Substitutions in a nanobody directed at a Roseovarius DUF6455 protein

A single helical glutamate, approached by several nanobody side chains at once, lay at the center of the modelled site on the target, a DUF6455 domain-containing protein from Roseovarius. All structures and binding outcomes described here were predicted by computer, and none was measured.

Target sequence, possibly one domain of the protein: MTNVTFKKHADLVDRMANTLGVDLEEVMMEGRMTMDQLGDAVLSCTGCSCPGDCETWLAARQGSADEAPDYCRNADMLVRLREGKTA

Starting nanobody, numbered sequentially rather than by an antibody scheme: EVQLQASGGGFVQPGGSLRLSCAASGYTSSISRIGWFRQAPGKEREFVSAISLLLFGMTYYADSVKGRFTISRDNSKNTVYLQMNSLRAEDTATYYCAPTRYRGGGFGVYSSDYWGQGTQVTVSS

Computed backbone of the complex, before any changes:
Amino acid sequence: MTNVTFKKHADLVDRMANTLGVDLEEVMMEGRMTMDQLGDAVLSCTGCSCPGDCETWLAARQGSADEAPDYCRNADMLVRLREGKTA
Amino acid sequence: EVQLQASGGGFVQPGGSLRLSCAASGYTSSISRIGWFRQAPGKEREFVSAISLLLFGMTYYADSVKGRFTISRDNSKNTVYLQMNSLRAEDTATYYCAPTRYRGGGFGVYSSDYWGQGTQVTVSS
Repeated sequence: MTNVTFKKHADLVDRMANTLGVDLEEVMMEGRMTMDQLGDAVLSCTGCSCPGDCETWLAARQGSADEAPDYCRNADMLVRLREGKTA
Repeated sequence: EVQLQASGGGFVQPGGSLRLSCAASGYTSSISRIGWFRQAPGKEREFVSAISLLLFGMTYYADSVKGRFTISRDNSKNTVYLQMNSLRAEDTATYYCAPTRYRGGGFGVYSSDYWGQGTQVTVSS
């Protein structure tokens, strides 16, 4: 995996989290997600066949949505984090 | 406890450039994301840019400044910079730096105690 691909998907994961009401910076500061778990979420995102659809979906939001798109591989994890649980 | 001091403001012509600095004393891993905010007279304070220390150095920009402003950090000096290029009259404001969090669809601050004095940027011909 290239550094450019990793950074692109890290950005998508962070933007998806923010859109769902999850601040990953705070989640990590609270100890509910480790750096290894963040890396795993980014790698899972790189396996997604729909990154263009994800970018389009995110661009259409104004920073808020109740649910992730059906194709998002990190949806269950993000919902757990929004509920105050661990990753 | 951490204190953040913004500096580097000044007078500049439209199209000009300035670099603001946000120096941290007591800067620690307990502050993981620092944001720049600005306030013009008679307007509400607005988010400008932020940089994460934990999320792979990720950067964030308000739509109004994307492509013109660049945020960066120098860990050896515990300092965050805001490089402002292609300045416009609408960028005139007092600029502040503070630890930031994402809530309610936007970036804000944990407490108003972080605002300090700020640094004035004036863009005028």

That glutamate, target Glu25, accepted hydrogen bonds from binder Ser32 in CDR1 and Ser52 in CDR2. Binder arginines paired with the nearby target acids Asp23 and Glu26, while CDR2 covered a nonpolar patch. Each variant was made from the best design so far, called the incumbent, and compared with it.

Tyr102Arg replaced a CDR3 tyrosine that lay against target Asn18 and Asp23 and made a backbone hydrogen bond to the latter. With it in place, the binder appeared to roughly match the incumbent in predicted binding, and the starting design was retained. The arginine kept those contacts and added a salt bridge to target Asp14, whose benefit may have been offset by the cost of desolvating the charges.

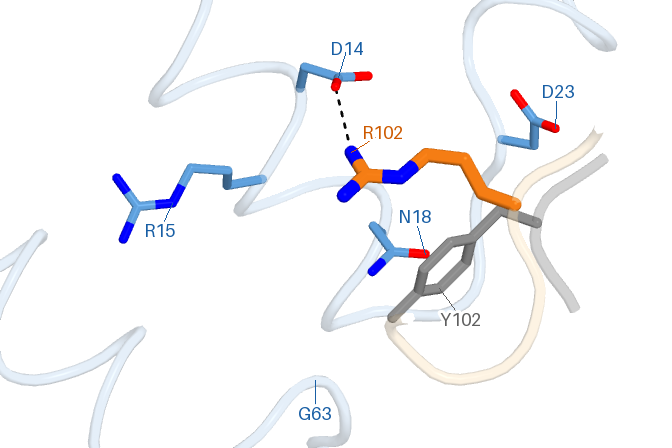
Tyr102Arg near target Asp14, Asn18 and Asp23, with the old side chain gray, the new one orange and target residues blue. Dashes in these pictures mark polar contacts in a single prediction; the text counts only contacts that most of the models share.

Leu55Val shortened a CDR2 side chain that rested on target Leu24 and Glu25. The variant showed better predicted binding and became the incumbent. Valine kept both contacts and reached target Asp14, and binder residues 33, 53 and 55 gained backbone hydrogen bonds to Glu25. Binder Leu54 also met target Muet28's position on the same helix, although binder Met58 lost contact with Asp14 and Arg101 lost its salt bridge to target Glu26. The smaller side chain probably let the loop settle closer around the glutamate.

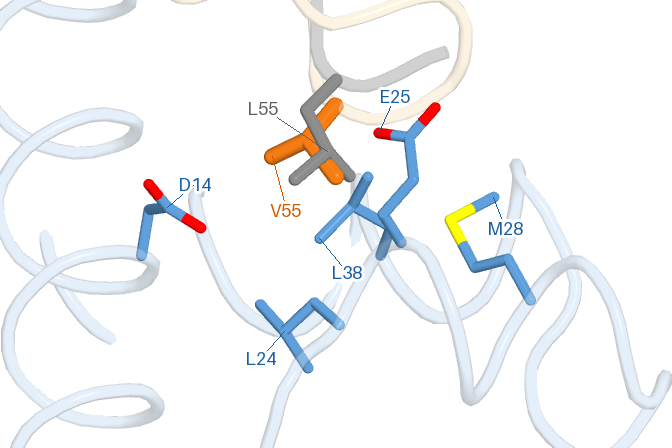
Leu55Val among target Asp14, Leu24 and Glu25.

Phe56Leu removed a CDR2 ring that sat among target Phe6, Ala10, Met35, Leu38 and Val42. What it did, in essence, was sharply reduce predicted binding. No reliable pose emerged, but leucine plausibly filled this broad nonpolar patch less well than a ring.

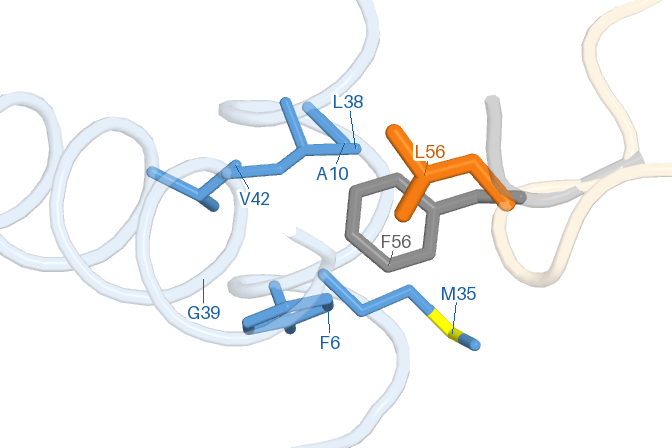
Phe56Leu with target Phe6, Ala10, Met35, Leu38 and Val42.

Arg103Tyr exchanged a CDR3 arginine that formed a salt bridge with target Glu26. Placed in the incumbent, it seemed highly unfavorable to modelled binding. The binder could not be positioned with confidence, perhaps because a neutral ring could not replace the charge pair on this acidic surface.

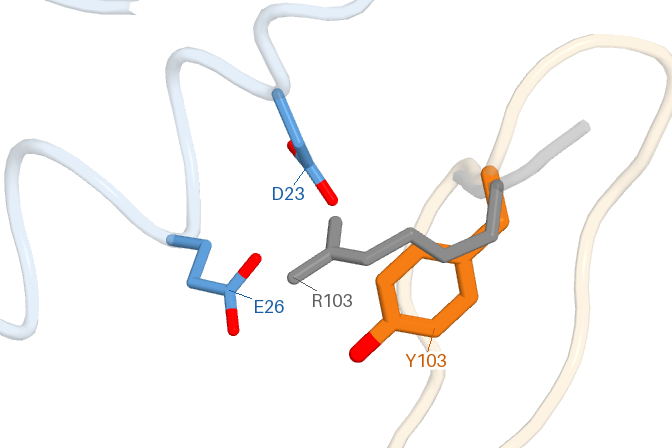
Arg103Tyr, laid onto the incumbent's pose, beside target Asp23 and Glu26.

Ser32Asn enlarged a CDR1 residue that, in this incumbent, leaned on target Glu25 and Met29. With asparagine there, the binder was predicted to fall far short of the incumbent. Its placement was uncertain, and the longer amide may have crowded the target helix.

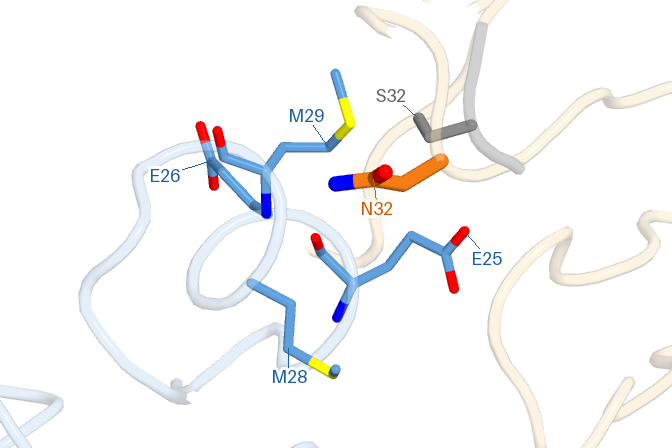
Ser32Asn, superimposed on the incumbent's pose, near target Glu25 and Met29.

Leu54Lys and Gly105Asn were introduced together. The CDR2 leucine contacted target Glu25, Met28 and Met29 and made a backbone hydrogen bond to Glu25, whereas the CDR3 glycine only grazed target Gly63. The variant showed much poorer computed binding and had no dependable pose. A charge beside the methionines or a less flexible CDR3 could have been responsible, but the effects were not separated.

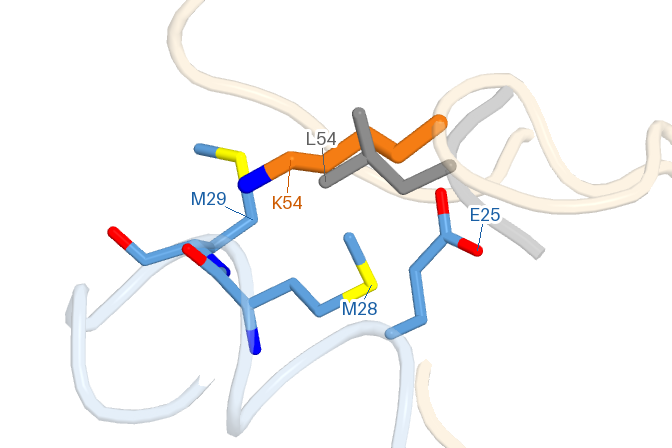
Leu54Lys, laid onto the incumbent's pose, with target Glu25, Met28 and Met29.

Phe56Tyr was combined with Tyr102Arg, altering both the ring in the target's nonpolar patch and the CDR3 residue beside target Asn18 and Asp23. The net effect was to boost predicted binding, and both substitutions passed into the incumbent. Tyr56 kept target Phe6, Ala10, Met35 and Leu38, lost Val42, and hydrogen-bonded to the backbone of target Gly39. Arg102 simply preserved the earlier contacts. Because Tyr102Arg alone had been neutral in the starting design, the new hydroxyl was a plausible source of the gain, although Phe56Tyr was not examined by itself.

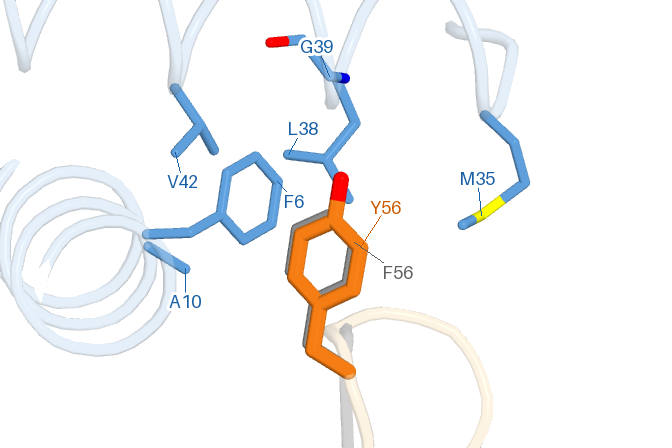
Phe56Tyr with target Phe6, Ala10, Met35, Leu38 and Gly39.

Ser32Ala removed the hydroxyl from the CDR1 serine adjoining target Glu25 and Met29. In the new incumbent, it seemed strongly unfavorable to predicted binding. No convincing complex was obtained. A methyl group may have been a poor neighbor for the carboxylate, to which serine could donate a hydrogen bond.

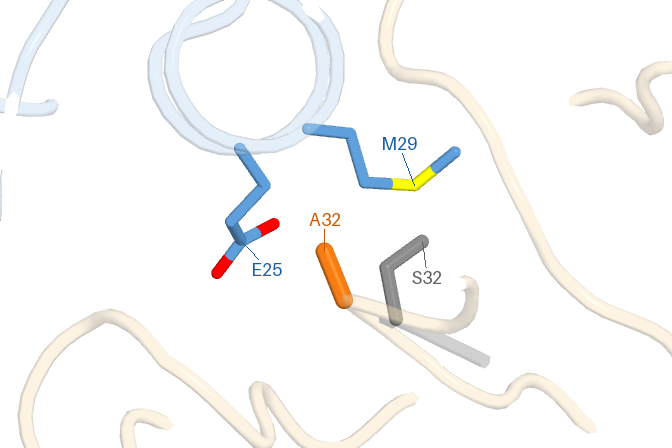
Ser32Ala beside target Glu25 and Met29.

Val55Lys put a long, charged side chain where the CDR2 valine met target Asp14, Leu24 and Glu25. With lysine in place, the binder was predicted to underperform the incumbent by a wide margin. The pose was unresolved. Despite the acids nearby, lysine was probably too long for a space that suited valine.

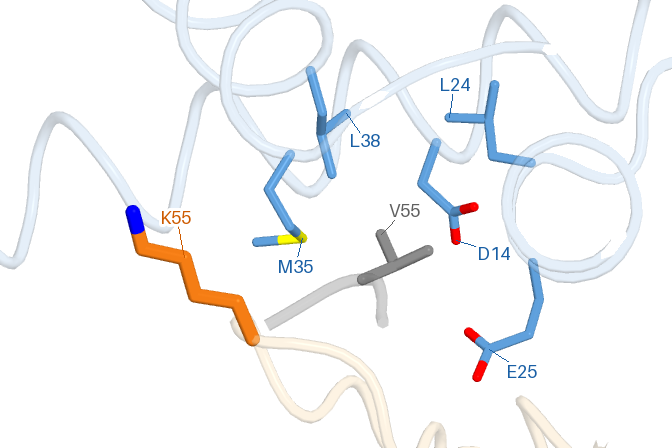
Val55Lys, superimposed on the incumbent's pose, among target Asp14, Leu24 and Glu25.

Ile31Val trimmed a CDR1 residue that only brushed target Met29. This variant showed better computed binding and took over as the incumbent. The valine made no consistent contact with the target, so its contacts did not explain the gain.

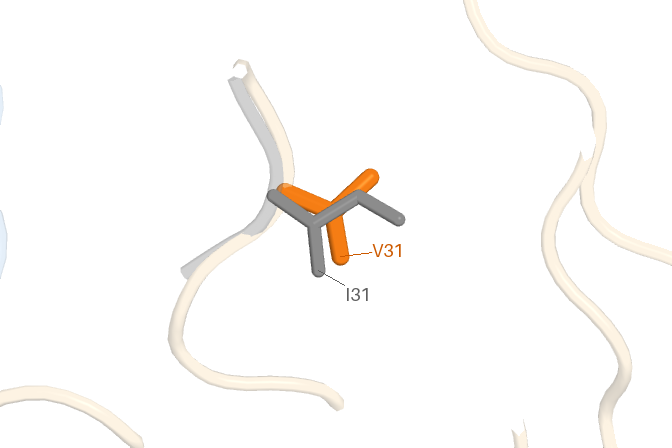
Ile31Val, with no target residue close enough to be drawn.

Arg33Asn and Leu54Tyr changed two residues that each touched target Glu25 and made a backbone hydrogen bond to it. The CDR1 arginine also paired with target Asp23, and the CDR2 leucine covered target Met28 and Met29. What the pair did was greatly reduce predicted binding, leaving no trustworthy pose. Loss of the salt bridge, the bulk of the ring, or both could have accounted for this.

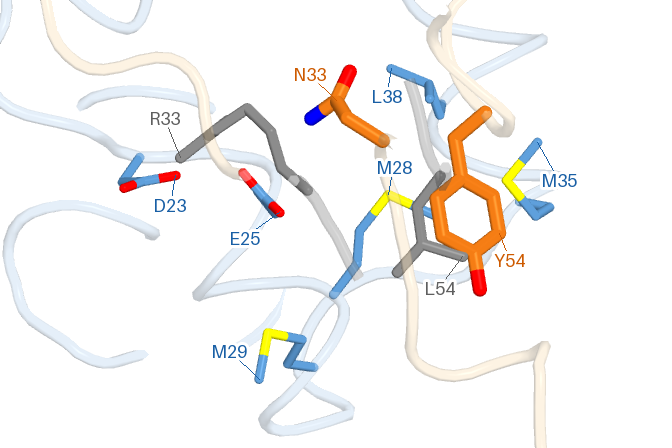
Arg33Asn and Leu54Tyr with target Asp23, Glu25, Met28 and Met29.

Leu53Asn and Met58Lys both fell in CDR2, where the leucine made a backbone hydrogen bond to target Glu25 and the methionine lay across target Ala10, Asp11 and Asp14. Together they seemed very unfavorable to modelled binding. Asn53 kept the backbone bond and Lys58 formed a salt bridge with Asp11, but the pose shifted. Binder Val31 reached target Met28, binder Leu54 traded target Met29 for Leu24 and Leu38, and binder Ser32 lost its contact and hydrogen bond with Glu25. The new charge pair apparently did not compensate for the rearrangement, which could not be assigned to either substitution.

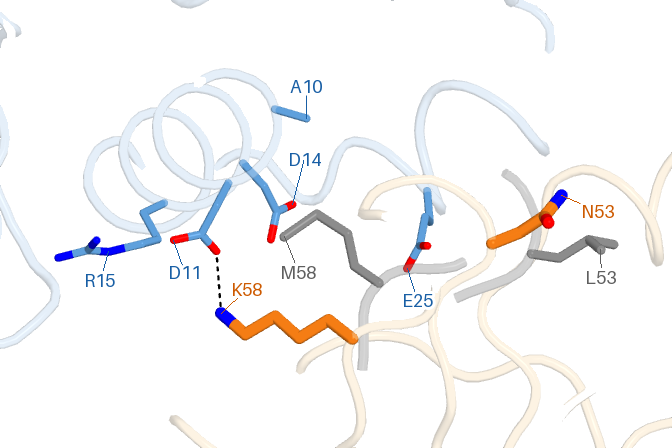
Leu53Asn and Met58Lys with target Ala10, Asp11, Asp14 and Glu25.

Ser32Gly deleted the CDR1 side chain that now hydrogen-bonded to target Glu25 and touched Met29. With glycine there, the binder appeared about equal in predicted binding to the incumbent, which kept its serine. Glycine made only marginal contact with either target residue, so the hydrogen bond seemed dispensable. Its flexibility and lack of bulk may have avoided the penalties seen with alanine and asparagine.

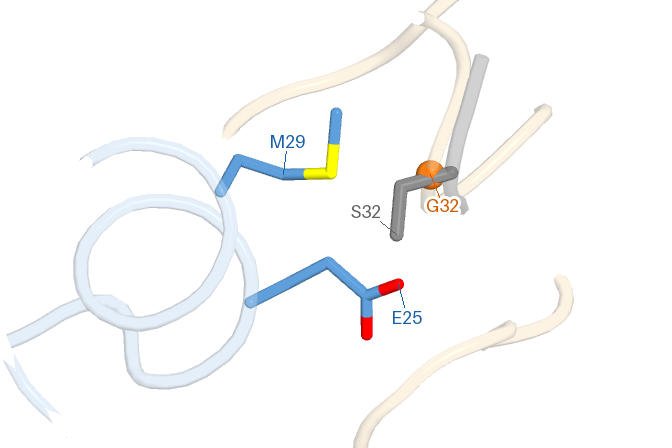
Ser32Gly next to target Glu25 and Met29.

Val55His placed a ring at the CDR2 position that contacted target Asp14, Leu24 and Glu25. The variant showed poorer predicted binding. Histidine retained the Asp14 contact and the backbone bond to Glu25, hydrogen-bonded to the backbone of target Ala10 and reached Leu38, but it no longer nestled against Leu24 or Glu25. That close fit was probably worth more than the added bond.

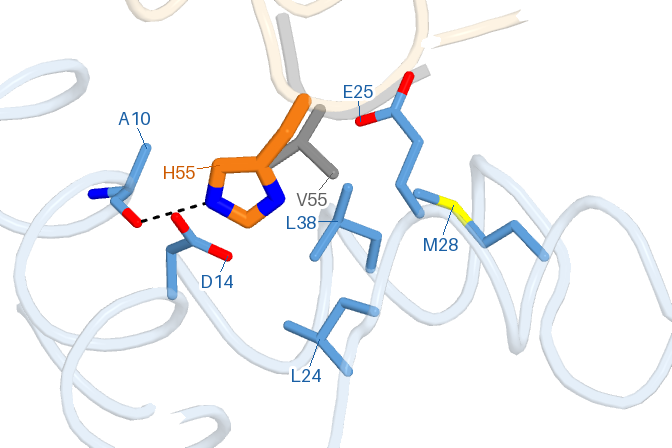
Val55His among target Ala10, Asp14, Leu24, Glu25 and Leu38.

Val55Arg replaced the same valine and was paired with Tyr56Phe, which removed the hydroxyl bonded to the backbone of target Gly39. Their joint effect was to reduce computed binding severely, and no pose could be assigned with confidence. Phenylalanine had been accommodated at position 56 earlier and lysine had fared badly at 55, so the arginine was the likelier cause, though it was not isolated.

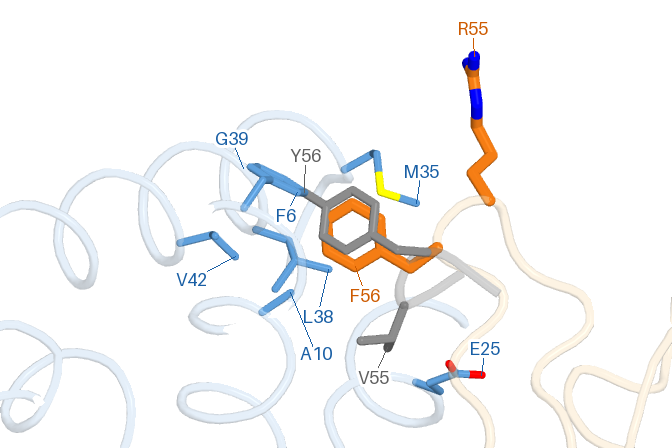
Val55Arg and Tyr56Phe with target Phe6, Glu25, Leu38 and Gly39.

Leu54His altered the CDR2 leucine lying over target Glu25, Met28 and Met29. Set into the incumbent, it seemed unfavorable to predicted binding. Histidine kept all three contacts and the backbone bond to Glu25. Elsewhere, binder Gly104 gained a backbone hydrogen bond to target Asn18, while binder Arg33 lost its own to Glu25. The more polar ring presumably suited the two methionines less well.

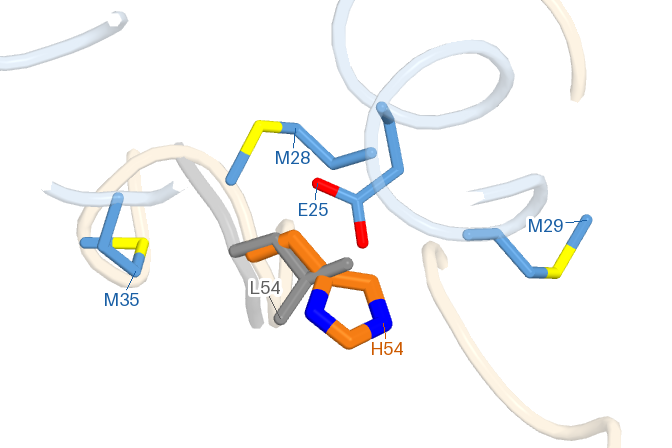
Leu54His beside target Glu25, Met28 and Met29.

Tyr56Gln replaced the CDR2 tyrosine that contacted target Phe6, Ala10, Met35 and Leu38 and was hydrogen-bonded to target Lys7 and Gly39. With glutamine in place, the binder was predicted to bind far more weakly than the incumbent, and its position was poorly defined. As with leucine, the result suggested that this patch called for an aromatic ring.

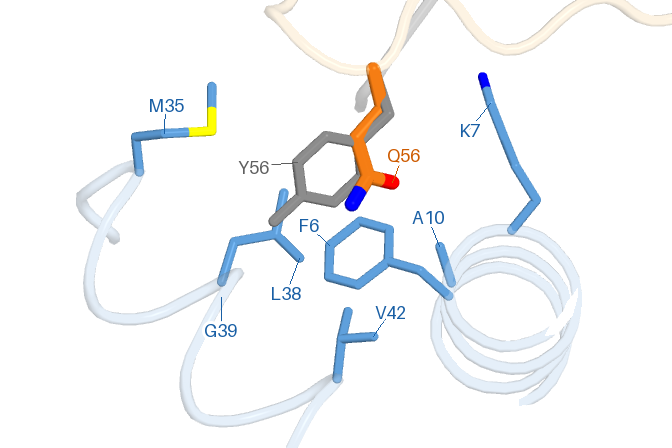
Tyr56Gln, laid onto the incumbent's pose, with target Phe6, Ala10, Met35, Leu38 and Gly39.

The best design overall carried Ile31Val, Leu55Val, Phe56Tyr and Tyr102Arg. It was predicted to bind far better than the starting nanobody, and its interface was modelled with moderate confidence.

Final sequence: EVQLQASGGGFVQPGGSLRLSCAASGYTSSVSRIGWFRQAPGKEREFVSAISLLVYGMTYYADSVKGRFTISRDNSKNTVYLQMNSLRAEDTATYYCAPTRRRGGGFGVYSSDYWGQGTQVTVSS

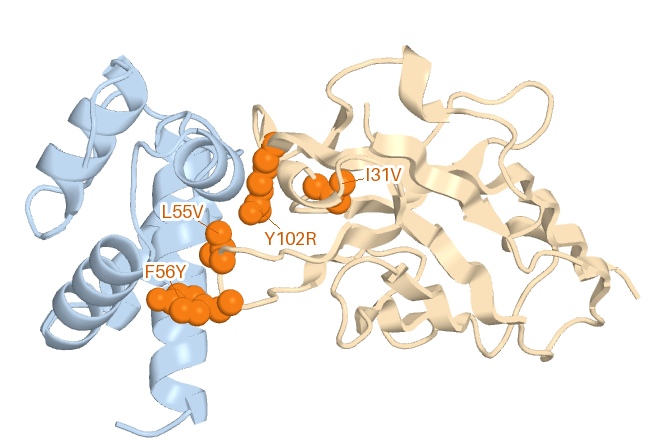
The final complex, with the target pale blue, the binder pale orange and the side chains that differ from the start as orange spheres.

Taken together, the predictions favored a binder that enclosed target Glu25 with backbone hydrogen bonds from positions 33 and 53 to 55 and with serines at 32 and 52. They favored a nonpolar leucine at binder position 54, a compact valine at 55 and an aromatic ring at 56, where tyrosine could also reach the target backbone. Around this core, binder Met58 and Tyr60 met target Asp14, and binder Arg33, Arg101 and Arg102 paired with target Asp23, Glu26 and Asp14, respectively. Binder Arg103 also appeared worth keeping, although its salt bridge was absent from the final model, and valine was preferred to isoleucine at 31 for no evident reason.

The predictions disfavored long or charged side chains at binder position 55, histidine at 54 or 55, loss of the ring at 56, and alanine or asparagine at 32, where glycine was tolerated. Acidic as the site was, they gave no support to replacing the nonpolar residues of CDR2 with positive charges.